User: I'm working from these two sequences.
Target, a xylose isomerase-like TIM barrel domain-containing protein from Candidatus Bipolaricaulota: MDRRRLGLSTFLWPGMSCSRWIELAVDLGLGGVELRADPRAAGPRDLAPEARERLREQFAERGLWTTVHAPIYDMNLSSPSPALSAAALGEVIQAVDLAADVGAQVVVVHPGHVDEDYLPLDGERDRAWRRFSFAMDAILAHAGAREVQVALENKQRGRGWDMVHTPAEHLRALEQFPTLQACLDLGHLHTTSGDPAAYIAALTGRLVHVHLHDNRGDRDEHLPLGRGTVAWQPALAALDEARYAGPVVLEIPDPDGLRASLAVLARTAES
Starting binder, a nanobody: DVQLQASGGGSVQAGGSLRLSCVASQNVSIFNMMGWYRQVPGSQRERVALITNTAAQYAGSVEGRFTISRDNAKNSIYLQMNNLKPEDSAVYYCRANLLFAYWGQGTQVTVSS

Backbone model:
């Protein structure tokens, strides 16, 4: 795997400045950075416009590509509460603005979710889909105006129903929204017993982003590569066969885990 | 590195047509999105048309008159511009998105009354 396509995520990283994230990516020889837009102290979401422009310049000067992950905590575009779904929409719109301001190419967005207690209610999945669709129309219009791509991500196994676990569910959204693109999280896929090669093939032409990390198949652990059972070697081979040339972001929460994963990737490339 | 070369500009009378071409140094199928932009001196660069594998989108000012297309065999995208108006006069640029945004050099379009 070409390291220029590999990036790090600020996922679960405590309190590091934007400059320190850039230096870490450079020190590790990575090609880019995915910024988490979740609200937190000293996070990129709260940067004033001038600080966002300086960050954009830093990425450009270092030759680093950038992506943004939209907020996920307390977030549901399909919330049955109109006030909460409107707030979730607003948070994603702000993440699109952050992406545009810092020069990021892609914003990753989670699909809608239905709480397990709502699932027995007749028609609740269809209503969740309509709420998600209403929000996605607004998100895609705004992202188009800001020249940012939106990538919808598959979700891990959990309680209730996340709208996207399978290729068919992903394609339903992509067919409804011609400008929507896809993110494939290979760790999430493992928790839903999905086949990476089949999923990648189904998304050919629409896949713009990949999240890579490891787990043992029963929950979303975000382990360093080689510490779980994700079939990431066949997955990387399937990405090459599909001629995927976009970002691959290592969603691994600490520098030692990132270094270990890069070493594993380097040894495998030599085989 | 990605290189894009735009061509096909020129001078034409109002109501005429031109076809712009953008040739990429790599297979255009790897790019998630490509497009055409235009700029009049002193103004911001304006998006004209975008194309993905599944869809094309157009600025309202050119809808119905311009058509974007892709030819993977020739590593190219095109902009067919019909019923040209003086306000379409600009330098036209092509753009491709992958890890970064890549821009071609401009080609001048001039539409006279």
């Amino acid at each position: 795997m070409d390291r220029r396509r590999l990036g790090l995520s600020t996922f679960l990283w405590p309190g590091m400045s934007c400059s320190r994230w850039i230096e870490l990516a450079v020190d590790l020889g990575l090609g880019g950075v995915e910024l988490r837009a979740d609200p937190r102290a000293a996070g990129p979401r709260d940067l004033a416009p001038e600080a966002r422009e300086r960050l954009r310049e830093q990425f450009a000067e270092r030759g680093l590509w950038t992506t943004v992950h939209a907020p996920i905590y307390d977030m549901n575009l399909s919330s049955p509460s109109p006030a909460l779904s409107a707030a979730a929409l607003g948070e994603v719109i702000q993440a699109v603005d952050l992406a545009a301001d810092v020069g990021a190419q892609v914003v990753v967005v989670h699909p809608g979710h239905v709480d397990e207690d709502y699932l027995p209610l007749d028609g609740e999945r269809d209503r969740a889909w309509r709420r998600f669709s209403f929000a996605m129309d607004a998100i895609l219009a705004h992202a188009g105006a800001r020249e940012v791509q939106v990538a919808l991500e598959n979700k891990q196994r959990g309680r209730g129903w996340d709208m996207v676990h399978t290729p068919a569910e992903h394609l339903r959204a992509l067919e409804q929204f011609p400008t929507l693109q896809a993110c494939l999280d290979l760790g999430h896929l493992h928790t839903t017993s999905g086949d990476p090669a089949a999923y990648i093939a189904a998304l050919t032409g629409r896949l713009v982003h990949v999240h890579l990390h490891d787990n043992r198949g029963d929950r979303d652990e975000h382990l360093p590569l080689g510490r779980g059972t994700v079939a990431w070697q066949p997955a990387l081979a399937a990405l090459d066969e599909a001629r995927y040339a976009g970002p691959v972001v290592l969603e691994i929460p600490d520098p030692d885990g990132l270094r270990a994963s890069l070493a594993v990737l380097a040894r495998t490339a030599e085989s | 590195d990605v290189q894009l070369q735009a061509s096909g500009g020129g001078s034409v009378q109002a109501g005429g047509s031109l076809r712009l071409s953008c040739v990429a140094s790599q297979n255009v199928s790897i790019f998630n999105m490509m497009g055409w932009y235009r700029q009049v001196p002193g103004s911001q660069r304006e998006r004209v048309a975008l194309i993905t594998n599944t869809a094309a989108q157009y600025a309202g000012s050119v809808e119905g008159r311009f058509t974007i297309s892709r030819d993977n065999a020739k590593n190219s995208i095109y902009l067919q511009m019909n019923n040209l108006k003086p306000e379409d006069s600009a330098v036209y640029y092509c753009r491709a998105n992958l890890l970064f945004a890549y821009w071609g050099q401009g080609t001048q379009v001039t539409v006279s009354s």
Which part of the target does the binder sit on, and what is known about the pairing?

Model: Number each chain sequentially from its first residue. The structures and the verdicts on binding are all computed; nothing here is measured in the lab. In the starting model, binder CDR3 lies along target residues Gly63, Leu64 and Trp65 and reaches Ala245, Gly246 and Pro247. Binder CDR2 sits over the target's Pro178, Thr179, Gly205 and Arg206. Between them, binder Tyr37 and Arg95 meet the target's acidic Glu147, while CDR1 touches Gln149, Val208 and Ala245. The starting binder is the first reference.

User: Start with CDR3. Does L99R hurt the binder's binding?

Model: In the reference, binder Leu99 lies against the target's Arg5, Trp65, Gly246 and Pro247. No, predicted binding is essentially unchanged, so the reference stays as it was. The new Arg99 keeps all four contacts and adds a hydrogen bond to the backbone of the target's Ala245, but it also brings a positive charge close to Arg5. The gain and the repulsion may roughly cancel.

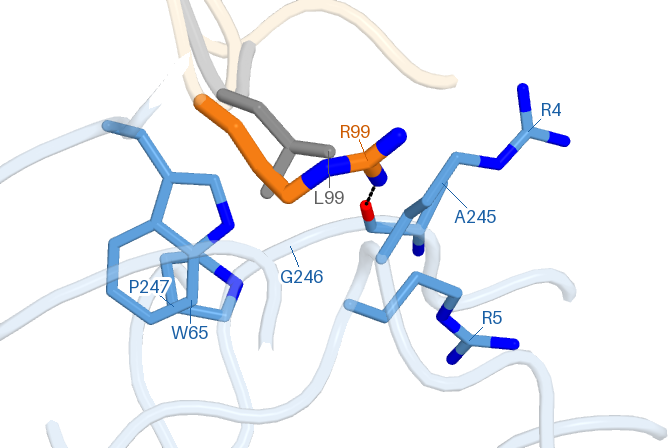
L99R, with the old side chain in gray, the new one in orange and target residues Arg4, Arg5, Trp65, Ala245, Gly246 and Pro247 in blue. Each close-up shows one of several predicted models, with close polar atoms joined by dashes; the text follows the consensus of the predictions, so the two can differ.

User: May I ask whether the F100T variant binds the target less or more avidly than the reference?

Model: Binder Phe100, also in CDR3, rests on the target's Gly63, Leu64 and Trp65. Less avidly, and by a large margin in the prediction; the change is dropped. Thr100 loses all three contacts and only grazes the target's Gln105. Threonine is small and polar, so it probably cannot replace the phenylalanine ring on this surface.

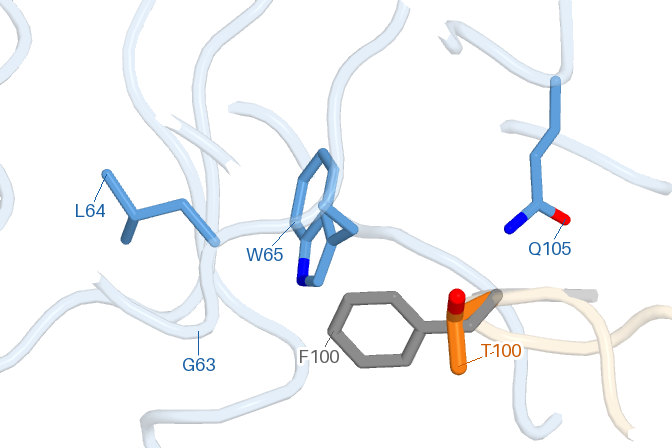
F100T beside target residues Gly63, Leu64, Trp65 and Gln105.

User: Now CDR2. Is the effect of T54Q on affinity positive, negative, or null?

Model: Binder Thr54 hydrogen-bonds to the target's Arg206 and to the backbone of Pro178, and it also lies against Arg206. Null, as predicted, and the reference is kept. Gln54 still touches Arg206 but makes neither hydrogen bond, and neighboring Ala55 and Gln57 lose their contacts with Pro178 and Thr179. The contacts alone would suggest a cost, so they don't explain this result.

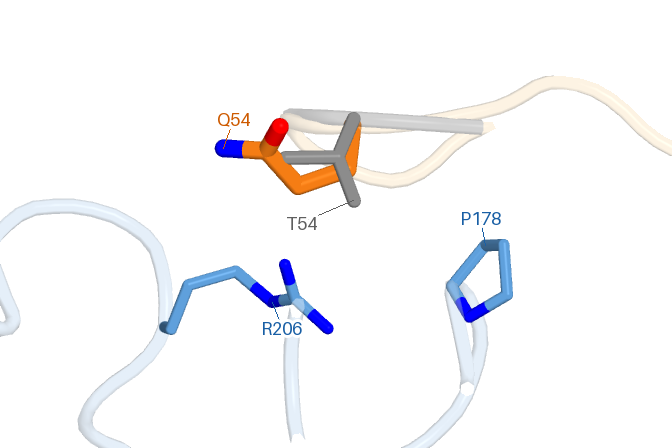
T54Q beside target residues Pro178 and Arg206.

User: Next door, would the A55V variant bind the target weaker than the reference, or stronger?

Model: Binder Ala55 makes one contact, with the target's Pro178. Stronger, the model predicts, so A55V is carried forward and becomes the new reference. Val55 touches both Pro178 and Thr179, and binder Arg47 gains a salt bridge with the target's Glu147, though Gln57 loses Thr179. The likely reason is that valine is larger and still nonpolar, so it covers more of this spot.

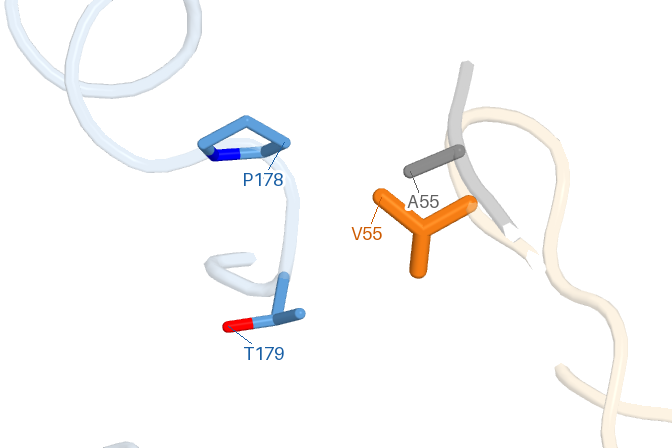
A55V beside target residues Pro178 and Thr179.

User: With Val55 in place, move to CDR1. Does M33R reduce binding to the target?

Model: Binder Met33 lies against the target's Gln149. Yes, the predicted reduction is large, and the change is dropped. The model no longer places the variant with any confidence, so there are no new contacts to read. A charged side chain replacing a nonpolar one is a plausible cause.

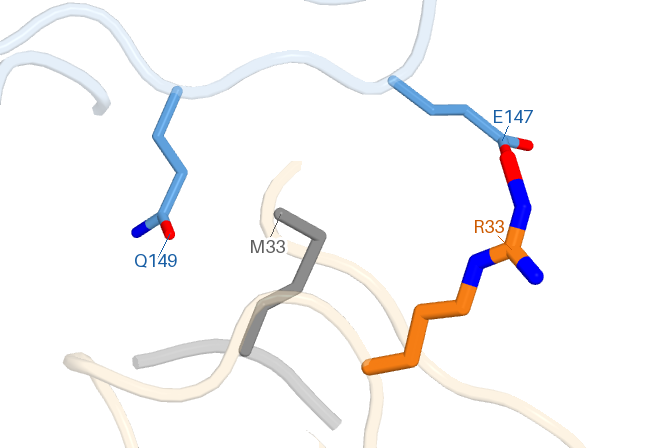
M33R beside target residues Glu147 and Gln149.

User: Does R95K hurt the binder's binding?

Model: Binder Arg95, in CDR3, forms a salt bridge with the target's Glu147. No, binding is predicted to hold at about the same level, and the reference does not change. Lys95 forms the same salt bridge. Both side chains are positively charged, which is probably what matters opposite an acid.

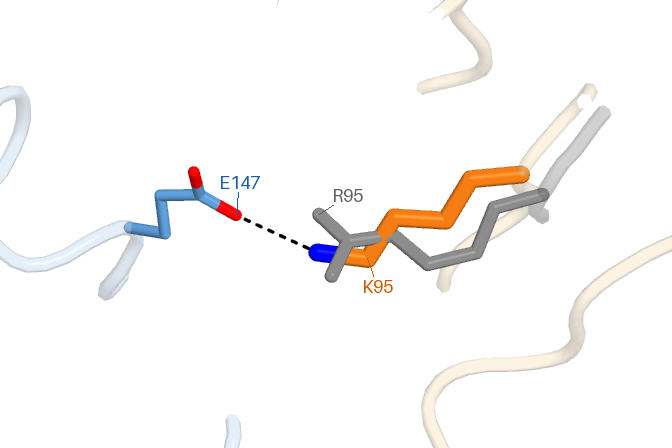
R95K beside target residue Glu147.

User: Try F100T again, now on the reference that carries Val55. Does this variant bind less or more avidly?

Model: Phe100 still covers the target's Gly63, Leu64 and Trp65. Less avidly again, with a large predicted loss, so phenylalanine stays. This time Thr100 keeps a contact with Trp65 but loses Gly63 and Leu64. The improvement at position 55 does not make up for the missing ring.

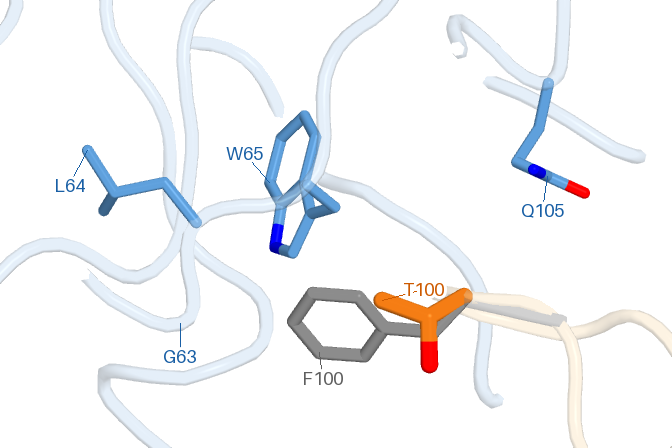
F100T in the Val55 background, beside target residues Gly63, Leu64, Trp65 and Gln105.

User: Is the effect of L99G on affinity positive, negative, or null?

Model: Leu99 touches the target's Arg5, Trp65, Gly246 and Pro247. Negative, and strongly so in the prediction; the change is dropped. The model finds no pose it trusts for this variant. Arginine was tolerated here, so the problem is probably not the loss of leucine itself but the lack of any side chain to cover the surface.

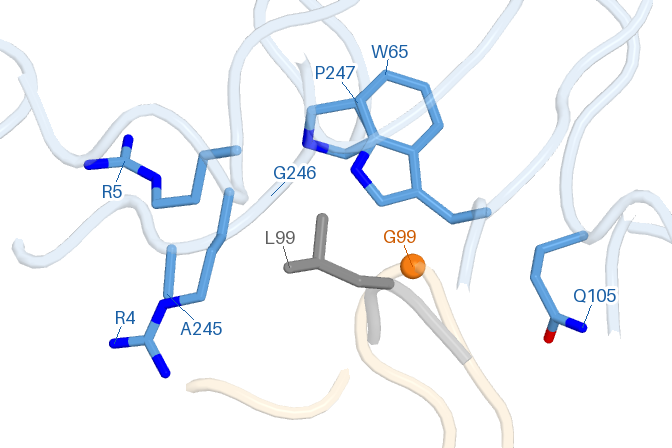
L99G laid onto the earlier design's pose, beside target residues Arg4, Arg5, Trp65, Gln105, Ala245, Gly246 and Pro247.

User: Would the F100I variant bind weaker than the reference, or stronger?

Model: The residue replaced is again Phe100, on Gly63, Leu64 and Trp65 of the target. Much weaker, by prediction, and the reference stands. Ile100 touches only Trp65, and the salt bridge between binder Arg47 and the target's Glu147 disappears. Isoleucine is nonpolar, so greasiness alone seems not to be enough; the size and flatness of an aromatic ring probably count.

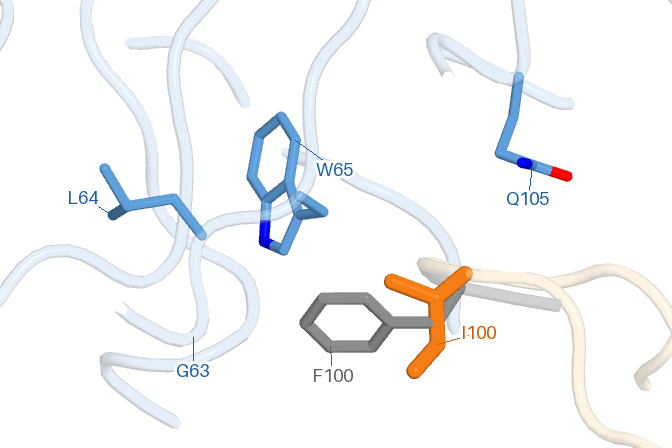
F100I beside target residues Gly63, Leu64, Trp65 and Gln105.

User: Back to CDR1. Does N32G reduce binding to the target?

Model: Binder Asn32 lies against the target's Val208. Yes, a plain reduction is predicted, and asparagine is kept. Gly32 loses that contact, though its backbone hydrogen-bonds to the target's Gln181, and the Arg47 salt bridge with Glu147 is lost as well. The missing asparagine side chain is the likely cause.

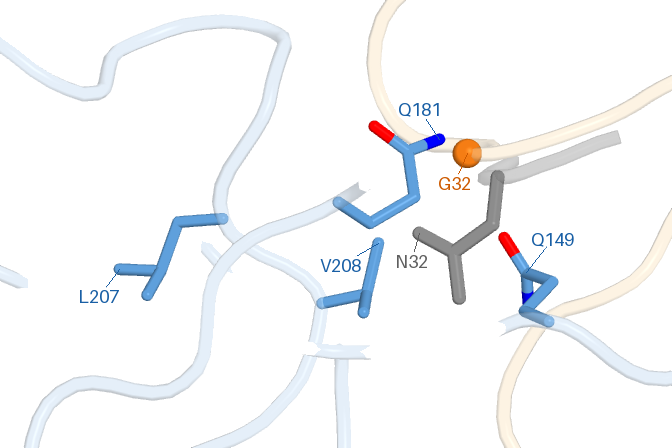
N32G beside target residues Gln149, Gln181, Leu207 and Val208.

User: Does L98F hurt the binder's binding?

Model: Binder Leu98, in CDR3, touches the target's Ala245. Yes, the predicted harm is large, and the change is dropped. Phe98 still touches Ala245, but the damage appears elsewhere: Arg47 loses its salt bridge with Glu147, Thr54 its contact with Arg206, and Leu99 its contact with Arg5. The bulkier ring may be too large for this position and disturb its surroundings.

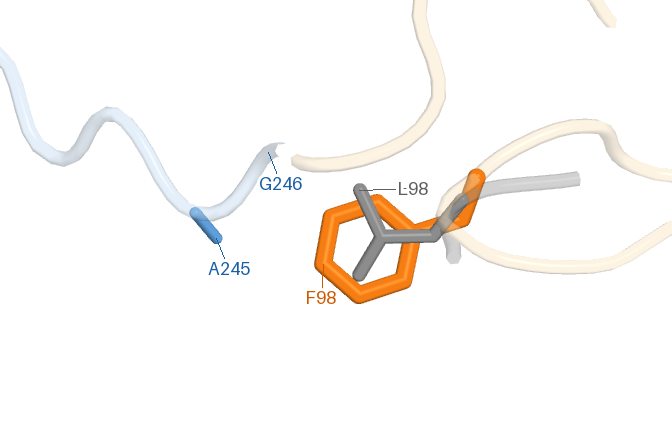
L98F beside target residues Ala245 and Gly246.

User: Does the N27A variant bind the target less or more avidly than the reference?

Model: Binder Asn27, in CDR1, makes only slight contact with the target's Arg243. Equally avidly, according to the prediction, so the reference is unchanged. Ala27 makes the same slight contact. Arg47 loses its salt bridge with Glu147 here too, at no predicted cost, so that bridge cannot be decisive by itself.

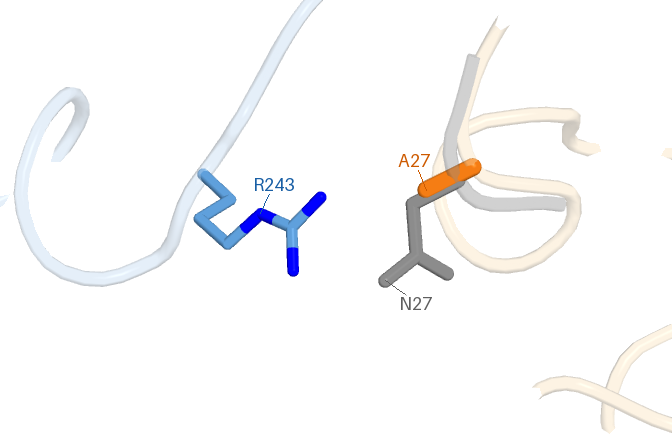
N27A beside target residue Arg243.

User: Is the effect of R95N on affinity positive, negative, or null?

Model: Arg95 holds its salt bridge with the target's Glu147. Negative, with a large predicted loss, and arginine stays. No trustworthy pose comes out of the model. Asparagine is polar but uncharged, so it cannot form the salt bridge that lysine preserved, which is the probable reason.

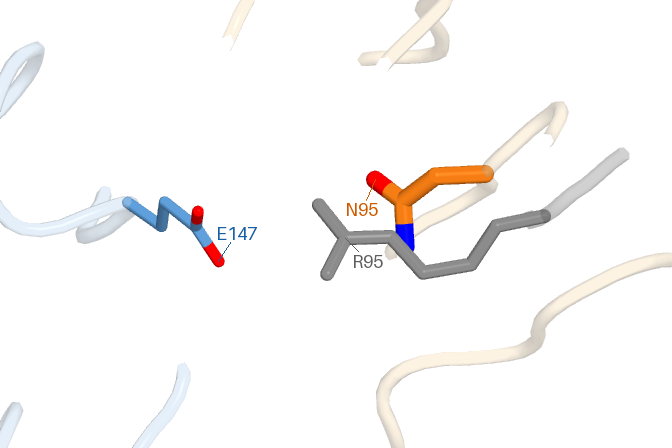
R95N beside target residue Glu147.

User: In CDR2, would the T52I variant bind weaker or stronger?

Model: Binder Thr52 only brushes the target's Gln181. Stronger, the prediction says, so T52I joins A55V in the new reference. Ile52 now lies against the target's Thr179. Nearby, Asn32 gains hydrogen bonds to Gln181 and to the backbone of Gly205, while Asn53 gives up Gly205 and Thr54 its hydrogen bond to the backbone of Pro178. The larger nonpolar side chain probably helps by covering Thr179, though the shifts around it may contribute.

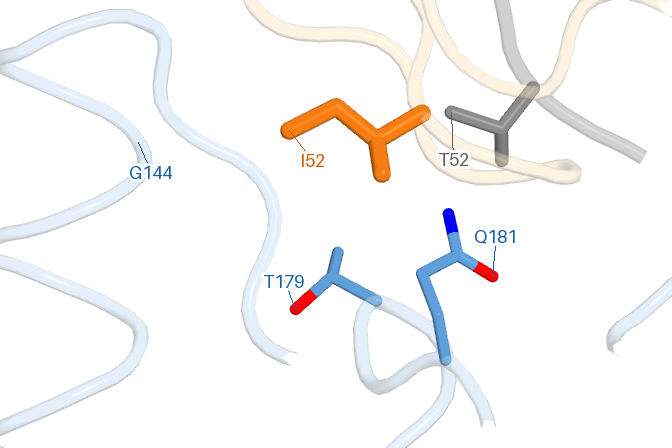
T52I beside target residues Gly144, Thr179 and Gln181.

User: On that reference, does N32M reduce binding to the target?

Model: Asn32 now hydrogen-bonds to the target's Gln181 and to the backbone of Gly205, and touches Gln181 and Val208. Yes, binding is predicted to be plainly weaker, and the change is dropped. Met32 touches Val106, Gln149 and Val208, and its backbone hydrogen-bonds to Gln181, but the side chain's hydrogen bonds are gone and Met33 loses Gln149. Methionine adds nonpolar contact but cannot replace asparagine's polar group, which is the likely reason.

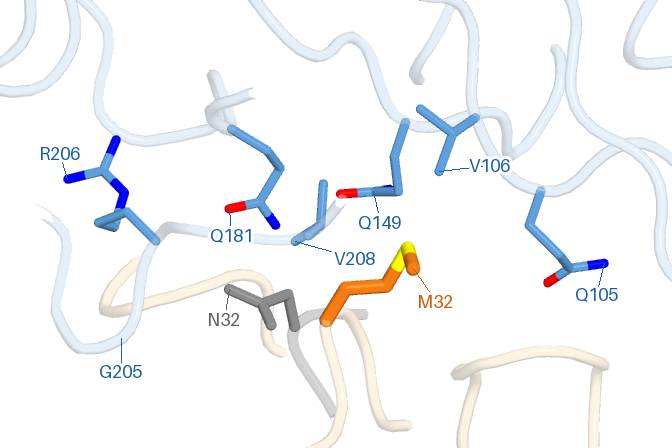
N32M beside target residues Gln105, Val106, Gln149, Gln181, Gly205, Arg206 and Val208.

User: Which design comes out best overall?

Model: The T52I/A55V variant does, and its predicted binding is far better than that of the starting binder.
Final binder: DVQLQASGGGSVQAGGSLRLSCVASQNVSIFNMMGWYRQVPGSQRERVALIINTVAQYAGSVEGRFTISRDNAKNSIYLQMNNLKPEDSAVYYCRANLLFAYWGQGTQVTVSS

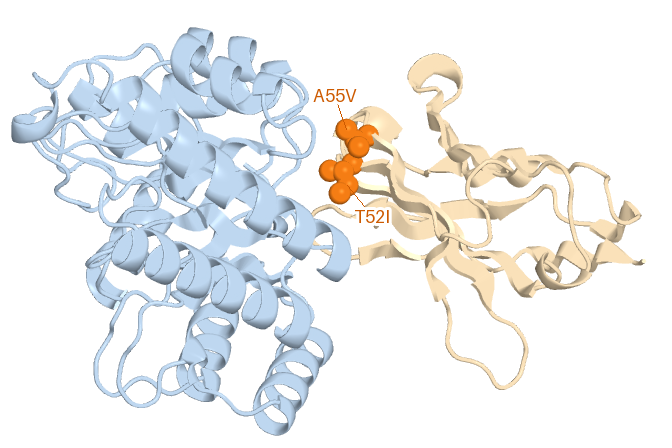
The whole final complex, with the target in pale blue, the binder in pale orange and the side chains that differ from the start as orange spheres.

User: So what does this target want from a binder?

Model: The predictions favor an aromatic side chain at position 100, over the target's Gly63, Leu64 and Trp65; threonine and isoleucine both fall well short. They favor a positive charge at 95 to pair with Glu147: arginine and lysine serve equally, asparagine does not. Position 99 needs a side chain with some reach, since leucine and arginine both work but glycine fails. Leucine suits 98 better than phenylalanine, and methionine suits 33 better than arginine. Asparagine is the best choice tried at 32, where both glycine and methionine cost binding. In CDR2, mid-sized nonpolar side chains at 52 and 55 are favored against Pro178 and Thr179. Positions 27 and 54 tolerated the one change tried at each, so they look like freer places to vary. What to avoid is trimming the CDR3 contacts, removing the charge facing Glu147, or putting a charge at 33. All of this remains a set of predictions until binding is measured.